# Successive Changes to an Antibody Fv Against a DUF6968 Domain-Containing Protein

The most distinctive residue of the site studied here was a phenylalanine on a strand of the target, a DUF6968 domain-containing protein from *Streptomyces tubercidicus*. The binder was an antibody Fv, with its heavy-chain domain written HC and its light-chain domain LC. Structures and binding outcomes alike were computed: they reflect predicted interface quality, and no experiment stands behind them.

Target sequence: MAMVYELGEVMAERELEAVTRDGGRTPVVVKLGTPHPDPLGTGEDWCCPHQILGLGDENVLAAFGVDSLQAFLMATRSLKAHLAERSAAASVTLTWLGQPHLGRLNIYPEPE

Starting design: VH: EVQLVESGGGLVQPGGSLRLSCAASGLTLIDDFMRWVRQAPGKGLEWVSLIYSEDIIYYADSVKGRFIISRHNSKNILYLQMNSLRAEDTAVYFCARSRNGLGLDVWGQGTAVTVSA VL: DIQLTQSPSFLSASVGDRVTITCRASQGINKGLAWYQQKPGRAPKLLIYAADFLESGVPSRFSGSGSGTVFTLTISSLQPEDFATYYCQQHSIRTSTFGQGTKLEIK

Residues were numbered sequentially along each chain. The phenylalanine was Phe64 of the target. In the starting model, HC Phe33, HC Tyr52 and LC Ile93 packed against it, and the side chain of HC Tyr52 also hydrogen-bonded to its backbone. On one side lay a target helix carrying Met74, Arg77, Ser78 and Ala81, which faced the heavy chain. On the other lay a loop running from Asp38 to Asp45, which faced mainly the light chain and ended in two acids, Glu44 and Asp45. LC Arg94 formed a salt bridge with both. Each candidate below was compared with the incumbent, the best design up to that point.

## 1. LC S92N

Applied to the starting design, the first incumbent, LC S92N was predicted to be binding-neutral. Position 92 lies in CDR-L3. Ser92 had only grazed the target's Asp45, and Asn92 only grazed Gly41. Elsewhere the model exchanged contacts: HC Asn100 gained hydrogen bonds to Tyr5 and to the backbone of Ala62, while LC Ile93 lost its backbone hydrogen bond to Asp45 and LC Arg94 lost one to the backbone of Glu44. These gains and losses may have offset one another. The starting design remained the incumbent.

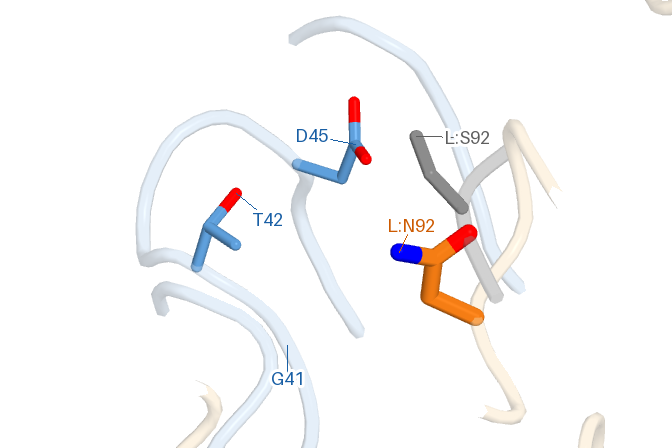
Close-up of LC S92N, with the old side chain in gray, the new one in orange, and target residues Gly41, Thr42 and Asp45 in blue. Each close-up shows one of several predicted models, with close polar atoms joined by dashes; the discussion ignores those that don't recur across predictions.

## 2. HC D31L with LC N30R

Modeling suggested that, upon HC D31L and LC N30R together, the binder plainly gained affinity for the target. In CDR-H1, Asp31 had made no lasting contact, whereas Leu31 packed on Arg77, Ser78 and Ala81 of the helix. In CDR-L1, Asn30 had only brushed the loop, whereas Arg30 packed on Thr42 and Gly43. LC Arg94 lost its salt bridge with Glu44, but LC Ser92 gained a hydrogen bond to that acid. Both new side chains were larger and reached the target, which probably helped, although the pair was never separated. This candidate became the incumbent.

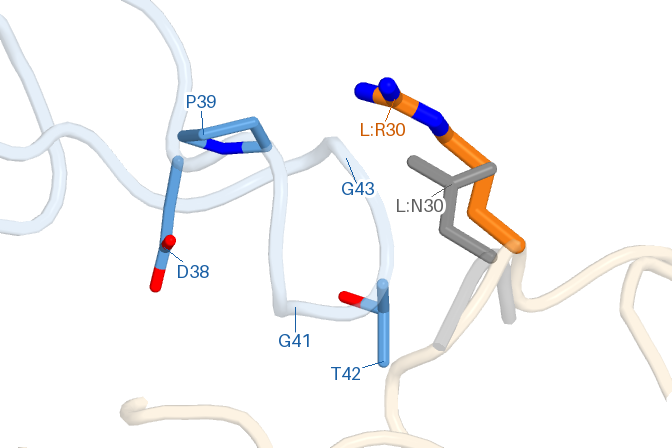
Close-up of LC N30R, drawn with target residues Asp38, Pro39, Gly41, Thr42 and Gly43.

## 3. HC Y52K with LC Y49M

HC Y52K and LC Y49M were modelled together, and their predicted consequence for complex formation was a large loss. Tyr52, in CDR-H2, had packed on Phe64 and Met74 and hydrogen-bonded to the backbone of Phe64. Tyr49, a light-chain framework residue, had only skimmed Met1 and Ala2. Neither replacement could be placed reliably in the model. The likelier cause was the loss of an aromatic ring beside Phe64, since lysine is charged and has no ring, but the test did not isolate it. The incumbent was kept.

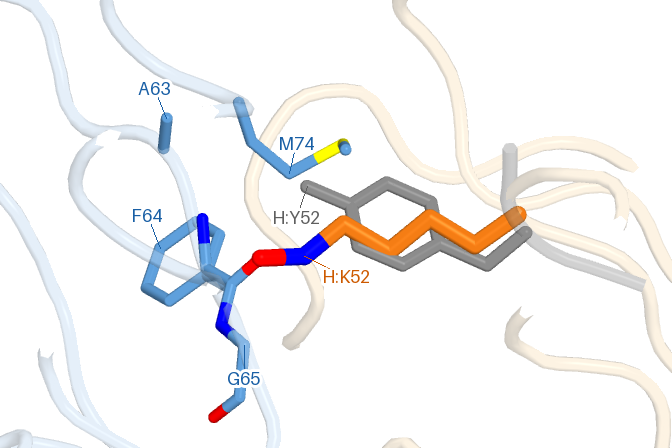
Close-up of HC Y52K, drawn with target residues Ala63, Phe64, Gly65 and Met74.

## 4. LC I29T

If LC I29T was introduced into the incumbent, the expected result was steady binding. Ile29, in CDR-L1, had packed on Thr42 of the target, and the smaller Thr29 made only slight contact with Thr42 and Gly41. The neighbouring LC Lys31 began to pack on Leu40, which may have made up for the lost contact. The incumbent did not change.

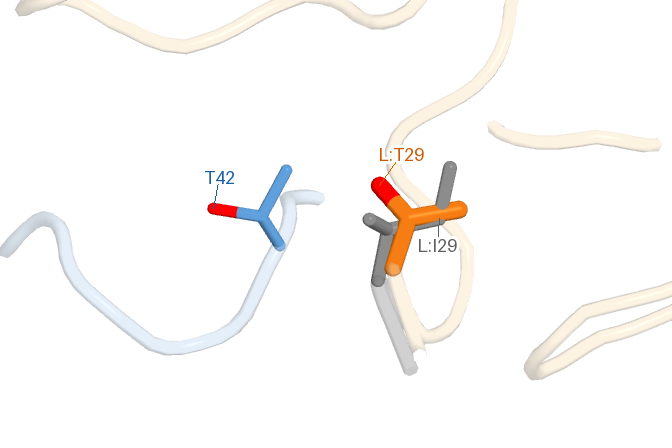
Close-up of LC I29T, drawn with target residue Thr42.

## 5. HC G101P

Applied to the incumbent, HC G101P was predicted to favor binding, by a plain margin. Gly101, in CDR-H3, had made no lasting contact with the target, while Pro101 packed on Phe64. LC Ile29 lost its packing on Thr42 in the same model. Glycine has no side chain to offer, so the improvement probably came from the nonpolar surface that proline laid against the phenylalanine. As the only change made, it could be credited with the result, and this candidate became the incumbent.

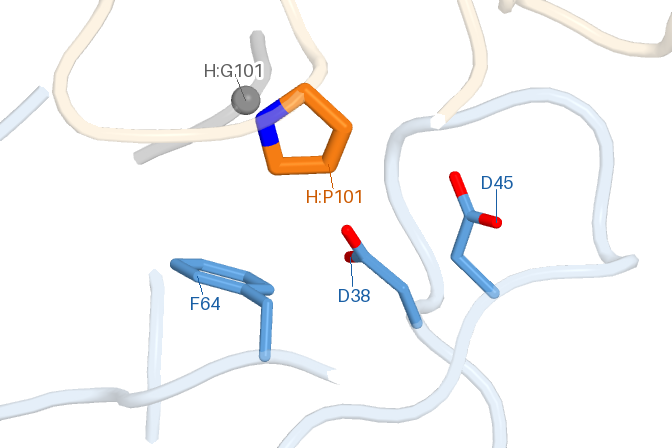
Close-up of HC G101P, drawn with target residues Asp38, Asp45 and Phe64.

## 6. LC K31R with LC Y49F

Modeling suggested that, upon LC K31R and LC Y49F, the binder retained its affinity for the target. Residue 31 of CDR-L1 kept its backbone-to-backbone hydrogen bond with Gly41, and Arg31 also packed on Leu40. Phe49, lacking the tyrosine hydroxyl, lost the hydrogen bond to the backbone of Met1 and made no lasting contact. The first change preserved the positive charge, which may be why it was tolerated. The incumbent stood.

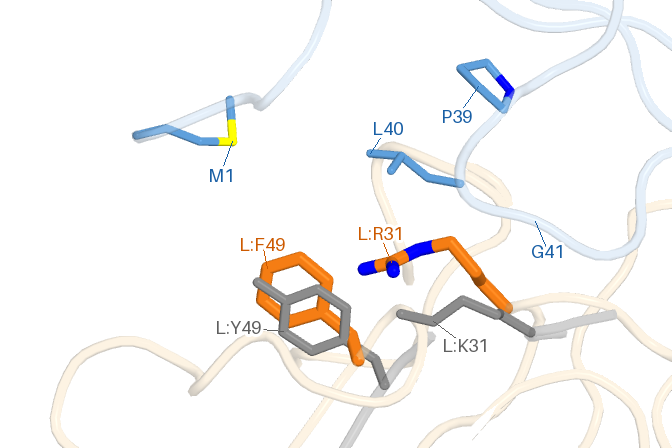
Close-up of LC K31R and LC Y49F, drawn with target residues Met1, Pro39, Leu40 and Gly41.

## 7. HC E54D with LC R94Y

HC E54D and LC R94Y were combined in the next candidate, and the predicted consequence for complex formation was a plain loss. In CDR-H2, Glu54 had formed a salt bridge with Arg77 of the target, and Asp54 formed none. In CDR-L3, Arg94 had packed on Val66, while Tyr94 turned to Glu44, packing on it and hydrogen-bonding to it. LC Ser92 lost its own contacts with that acid. Aspartate is shorter than glutamate, which could explain the missing salt bridge, but the share of each change in the loss remained unknown. The incumbent was retained.

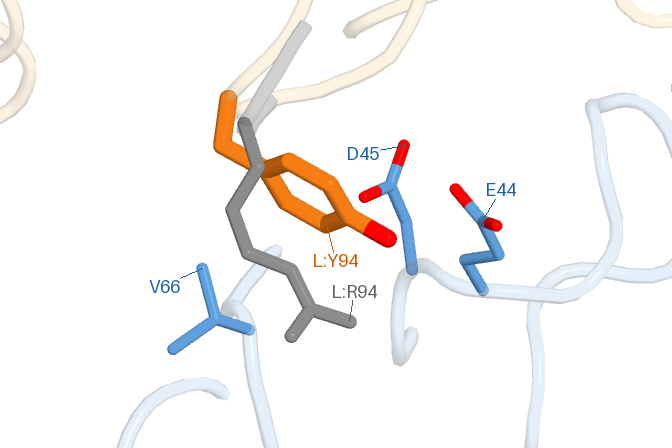
Close-up of LC R94Y, drawn with target residues Glu44, Asp45 and Val66.

## 8. LC I93M

If LC I93M was introduced, the expected result was plainly looser binding. Ile93, in CDR-L3, had packed on Asp45, Phe64, Gly65 and Val66, with a hydrogen bond from its backbone to Asp45. Met93 kept that hydrogen bond and most of the packing but lost Val66. HC Asn73 also lost its packing on Pro111. The longer, unbranched methionine probably filled this spot less well than isoleucine. The incumbent stayed in place.

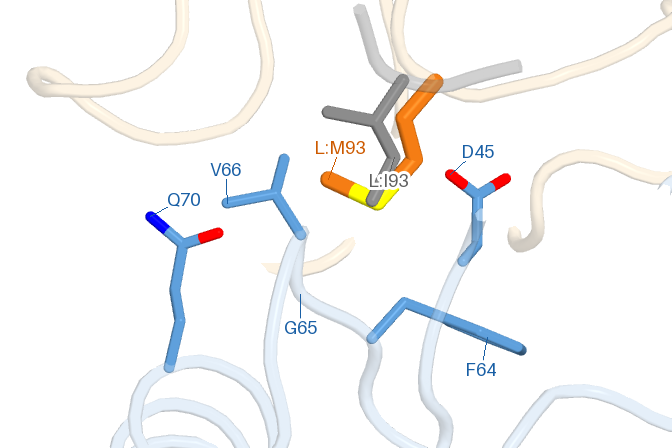
Close-up of LC I93M, drawn with target residues Asp45, Phe64, Gly65, Val66 and Gln70.

## 9. LC G32D with LC F53P

Applied to the incumbent, LC G32D and LC F53P were together predicted to disfavor binding strongly. Gly32, in CDR-L1, had lightly touched the target's loop, and Asp32 packed on Gly41 and Thr42. In CDR-L2, Phe53 had packed on Leu40, and Pro53 made no lasting contact. LC Lys31 also lost its backbone hydrogen bond with Gly41. Aspartate brought a negative charge towards a loop that already carried acids, a plausible handicap, though the loss of Phe53 was not tested apart from it. The incumbent was unchanged.

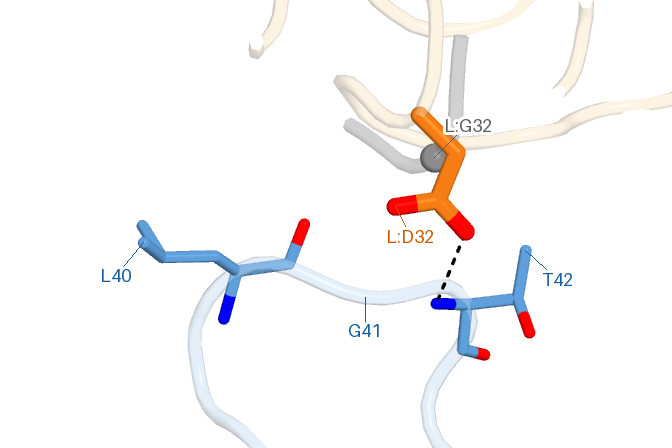
Close-up of LC G32D, drawn with target residues Leu40, Gly41 and Thr42.

## 10. LC Y49W

Modeling suggested that, upon LC Y49W, the binder retained its affinity for the target. Tyr49 had hydrogen-bonded to the backbone of Met1, whereas Trp49 packed on Val4. One contact may simply have replaced the other at this framework position. HC Arg71 also came near Arg77, which has the same charge, without a visible cost to the prediction. The incumbent carried on.

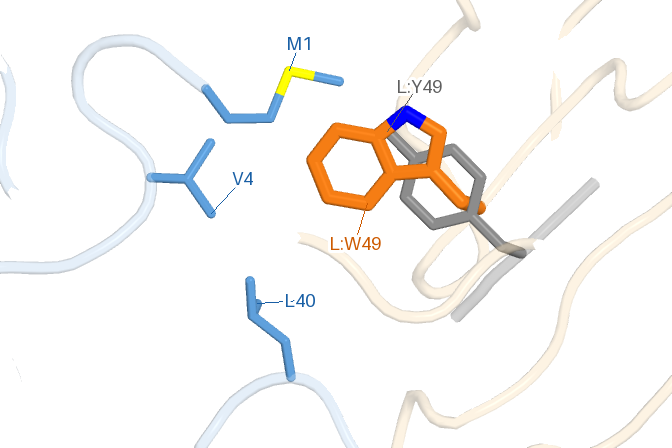
Close-up of LC Y49W, drawn with target residues Met1, Val4 and Leu40.

## 11. HC P101R with LC S92Y

HC P101R and LC S92Y were tried as a pair, and their predicted consequence for complex formation was a plain loss. Pro101 had packed on Phe64, while Arg101 formed a salt bridge with Asp45 and packed there instead. Ser92 had packed on and hydrogen-bonded to Glu44, while Tyr92 packed on Gly41 and Thr42. The new salt bridge evidently did not make up for what the pair gave away, possibly including the nonpolar contact with Phe64. The incumbent kept its place.

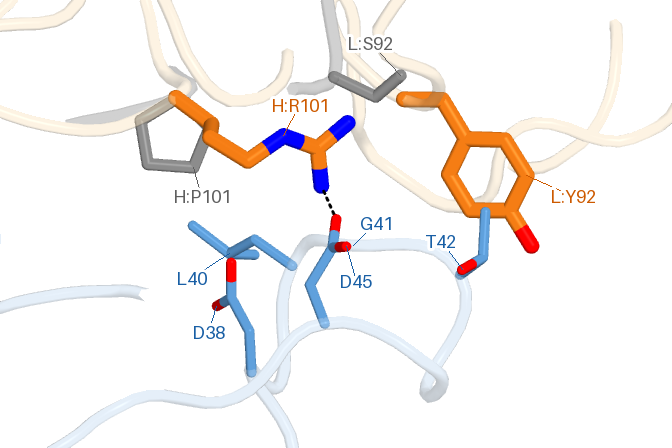
Close-up of LC S92Y and HC P101R, with the old binder laid onto the new pose and target residues Asp38, Leu40, Gly41, Thr42 and Asp45 drawn.

## 12. LC R30K with LC H91N

If LC R30K and LC H91N were introduced, the expected result was steady binding. Lys30 packed on Thr42 and Gly43 just as Arg30 had. In CDR-L3, His91 and Asn91 alike only grazed Thr42, and LC Gln90 lost its packing on that residue. Lysine, like arginine, is long and positively charged, which probably explains the matching contacts. The incumbent was not replaced.

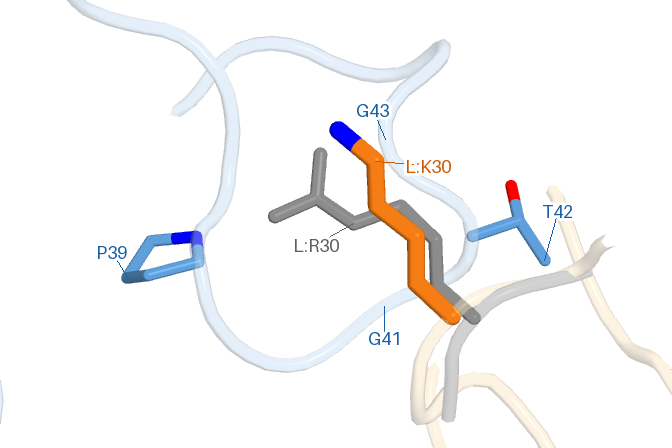
Close-up of LC R30K, drawn with target residues Pro39, Gly41, Thr42 and Gly43.

## 13. HC N100S

Applied to the incumbent, HC N100S was predicted to be binding-neutral. Asn100, in CDR-H3, had packed on Phe64, and Ser100 did the same. Both side chains are small and polar, so the exchange was probably a mild one. The incumbent remained.

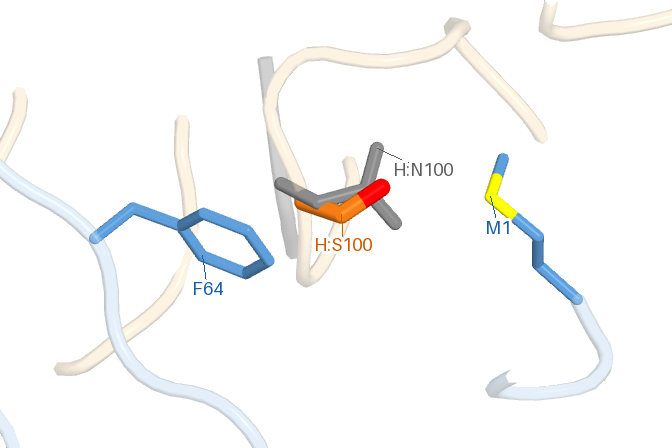
Close-up of HC N100S, drawn with target residues Met1 and Phe64.

## 14. HC D55A

Modeling suggested that, upon HC D55A, the binder retained its affinity for the target. Asp55, in CDR-H2, had packed on and hydrogen-bonded to Tyr108, and Ala55 scarcely reached it. That hydrogen bond therefore seemed to contribute little to the prediction. The incumbent was again kept.

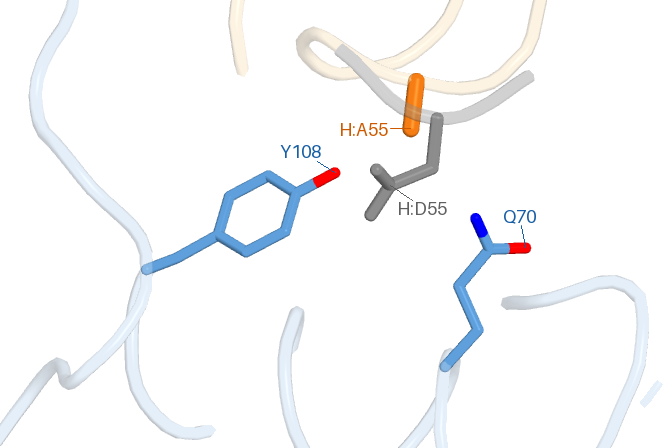
Close-up of HC D55A, drawn with target residues Gln70 and Tyr108.

## 15. HC S53G with LC R30F

HC S53G and LC R30F were modelled together, and their predicted consequence for complex formation was a plain loss. Ser53, in CDR-H2, had packed on Met74, and Gly53 hardly met it. Phe30 kept the contact with Thr42 but lost the one with Gly43. Phenylalanine also lacked arginine's positive charge, perhaps a drawback near acidic residues, but the two changes could not be told apart. The incumbent held.

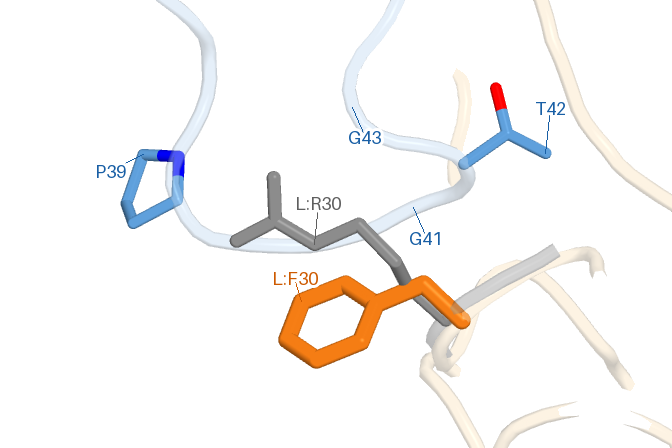
Close-up of LC R30F, drawn with target residues Pro39, Gly41, Thr42 and Gly43.

## 16. HC I30D with LC S92H

If HC I30D and LC S92H were introduced, the expected result was plainly looser binding. Ile30, in CDR-H1, had packed on Arg77, and Asp30 packed on Arg77 and Pro111 and added a salt bridge with Arg77. His92 kept the hydrogen bond to Glu44 and also packed on Thr42. HC Ser53 shifted from Met74 to Tyr108. The listed contacts, richer if anything, did not explain the loss. The incumbent was left as it was.

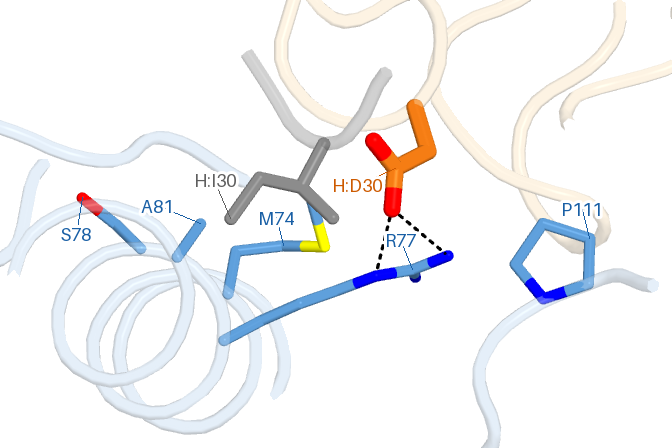
Close-up of HC I30D, drawn with target residues Met74, Arg77, Ser78, Ala81 and Pro111.

## 17. LC H91G

Applied to the incumbent, LC H91G was predicted to favor binding, by a plain margin. His91 had only grazed Thr42, and so did Gly91. Elsewhere, HC Pro101 gained packing on Asp45, while HC Leu102 lost Leu40 and LC Gln90 lost Thr42. The contacts did not account for the gain, although the change was made alone. This candidate became the incumbent.

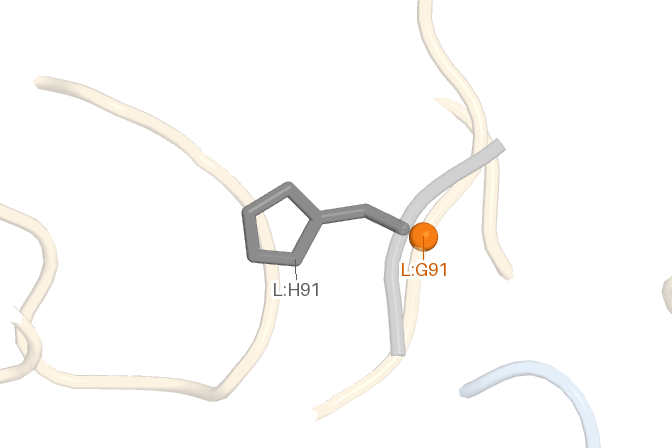
Close-up of LC H91G, where no target residue lies close enough to be drawn.

## 18. HC D55E

Modeling suggested that, upon HC D55E, the binder retained its affinity for the target. In the incumbent, Asp55 had made no lasting contact, whereas the longer Glu55 packed on Tyr108. The added contact brought no predicted benefit, in keeping with a position at the margin of the interface. The incumbent was kept.

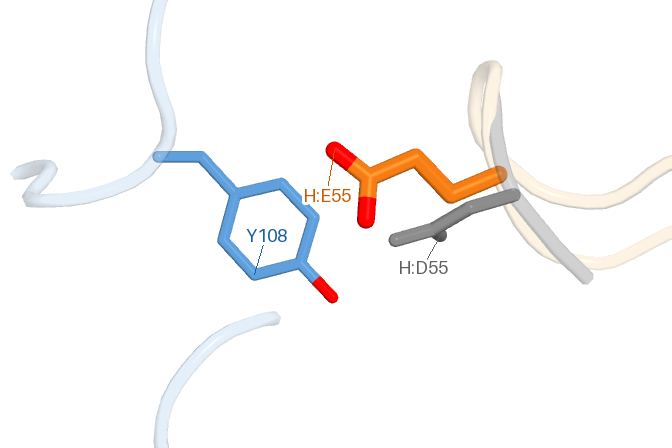
Close-up of HC D55E, drawn with target residue Tyr108.

## The Final Design

The best design overall was the incumbent left by LC H91G. It carried HC D31L, HC G101P, LC N30R and LC H91G, and was predicted to bind far better than the starting design, with moderate confidence in its interface.

Final design: VH: EVQLVESGGGLVQPGGSLRLSCAASGLTLILDFMRWVRQAPGKGLEWVSLIYSEDIIYYADSVKGRFIISRHNSKNILYLQMNSLRAEDTAVYFCARSRNPLGLDVWGQGTAVTVSA VL: DIQLTQSPSFLSASVGDRVTITCRASQGIRKGLAWYQQKPGRAPKLLIYAADFLESGVPSRFSGSGSGTVFTLTISSLQPEDFATYYCQQGSIRTSTFGQGTKLEIK

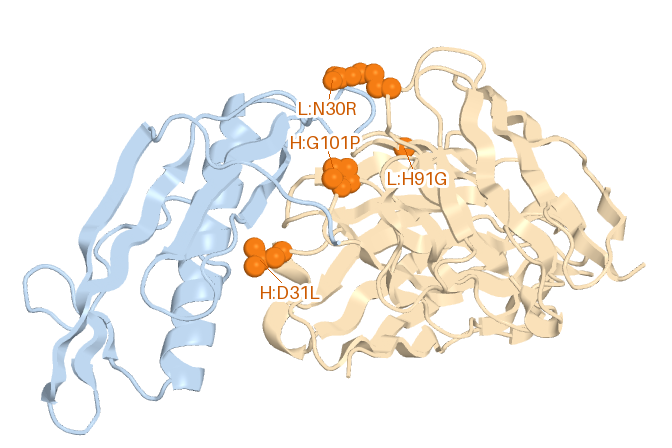
The whole final complex, with the target in pale blue, the binder in pale orange, and the side chains that differ from the start as orange spheres.

## What This Target Wants From a Binder

The predictions favored nonpolar and aromatic side chains around Phe64. HC Phe33, HC Tyr52 and LC Ile93 held this centre, and proline at HC 101 improved on glycine. Methionine at LC 93 was worse; lysine at HC 52 and arginine at HC 101 also coincided with losses, but each had a partner change.

Towards the helix, they favored leucine at HC 31 and glutamate at HC 54, which paired with Arg77, though neither was tested alone. Aspartate at HC 30 is best avoided, on the evidence of one paired loss.

Towards the acidic loop, they favored a long, positively charged side chain at LC 30, where arginine and lysine fared alike and phenylalanine, in a pair, did not. Serine suited LC 92, where asparagine was neutral in the starting design and the larger tyrosine and histidine appeared only in losing pairs. Glycine at LC 32 and phenylalanine at LC 53 are worth keeping, since replacing both was costly. Glycine at LC 91 helped for reasons the contacts did not show.

HC 55, HC 100, LC 29 and LC 49 tolerated most of what was tried, so they offer room for other needs. The broader lesson is that a new contact, even a salt bridge, did not ensure a better prediction when it came with the loss of a well-fitted neighbour.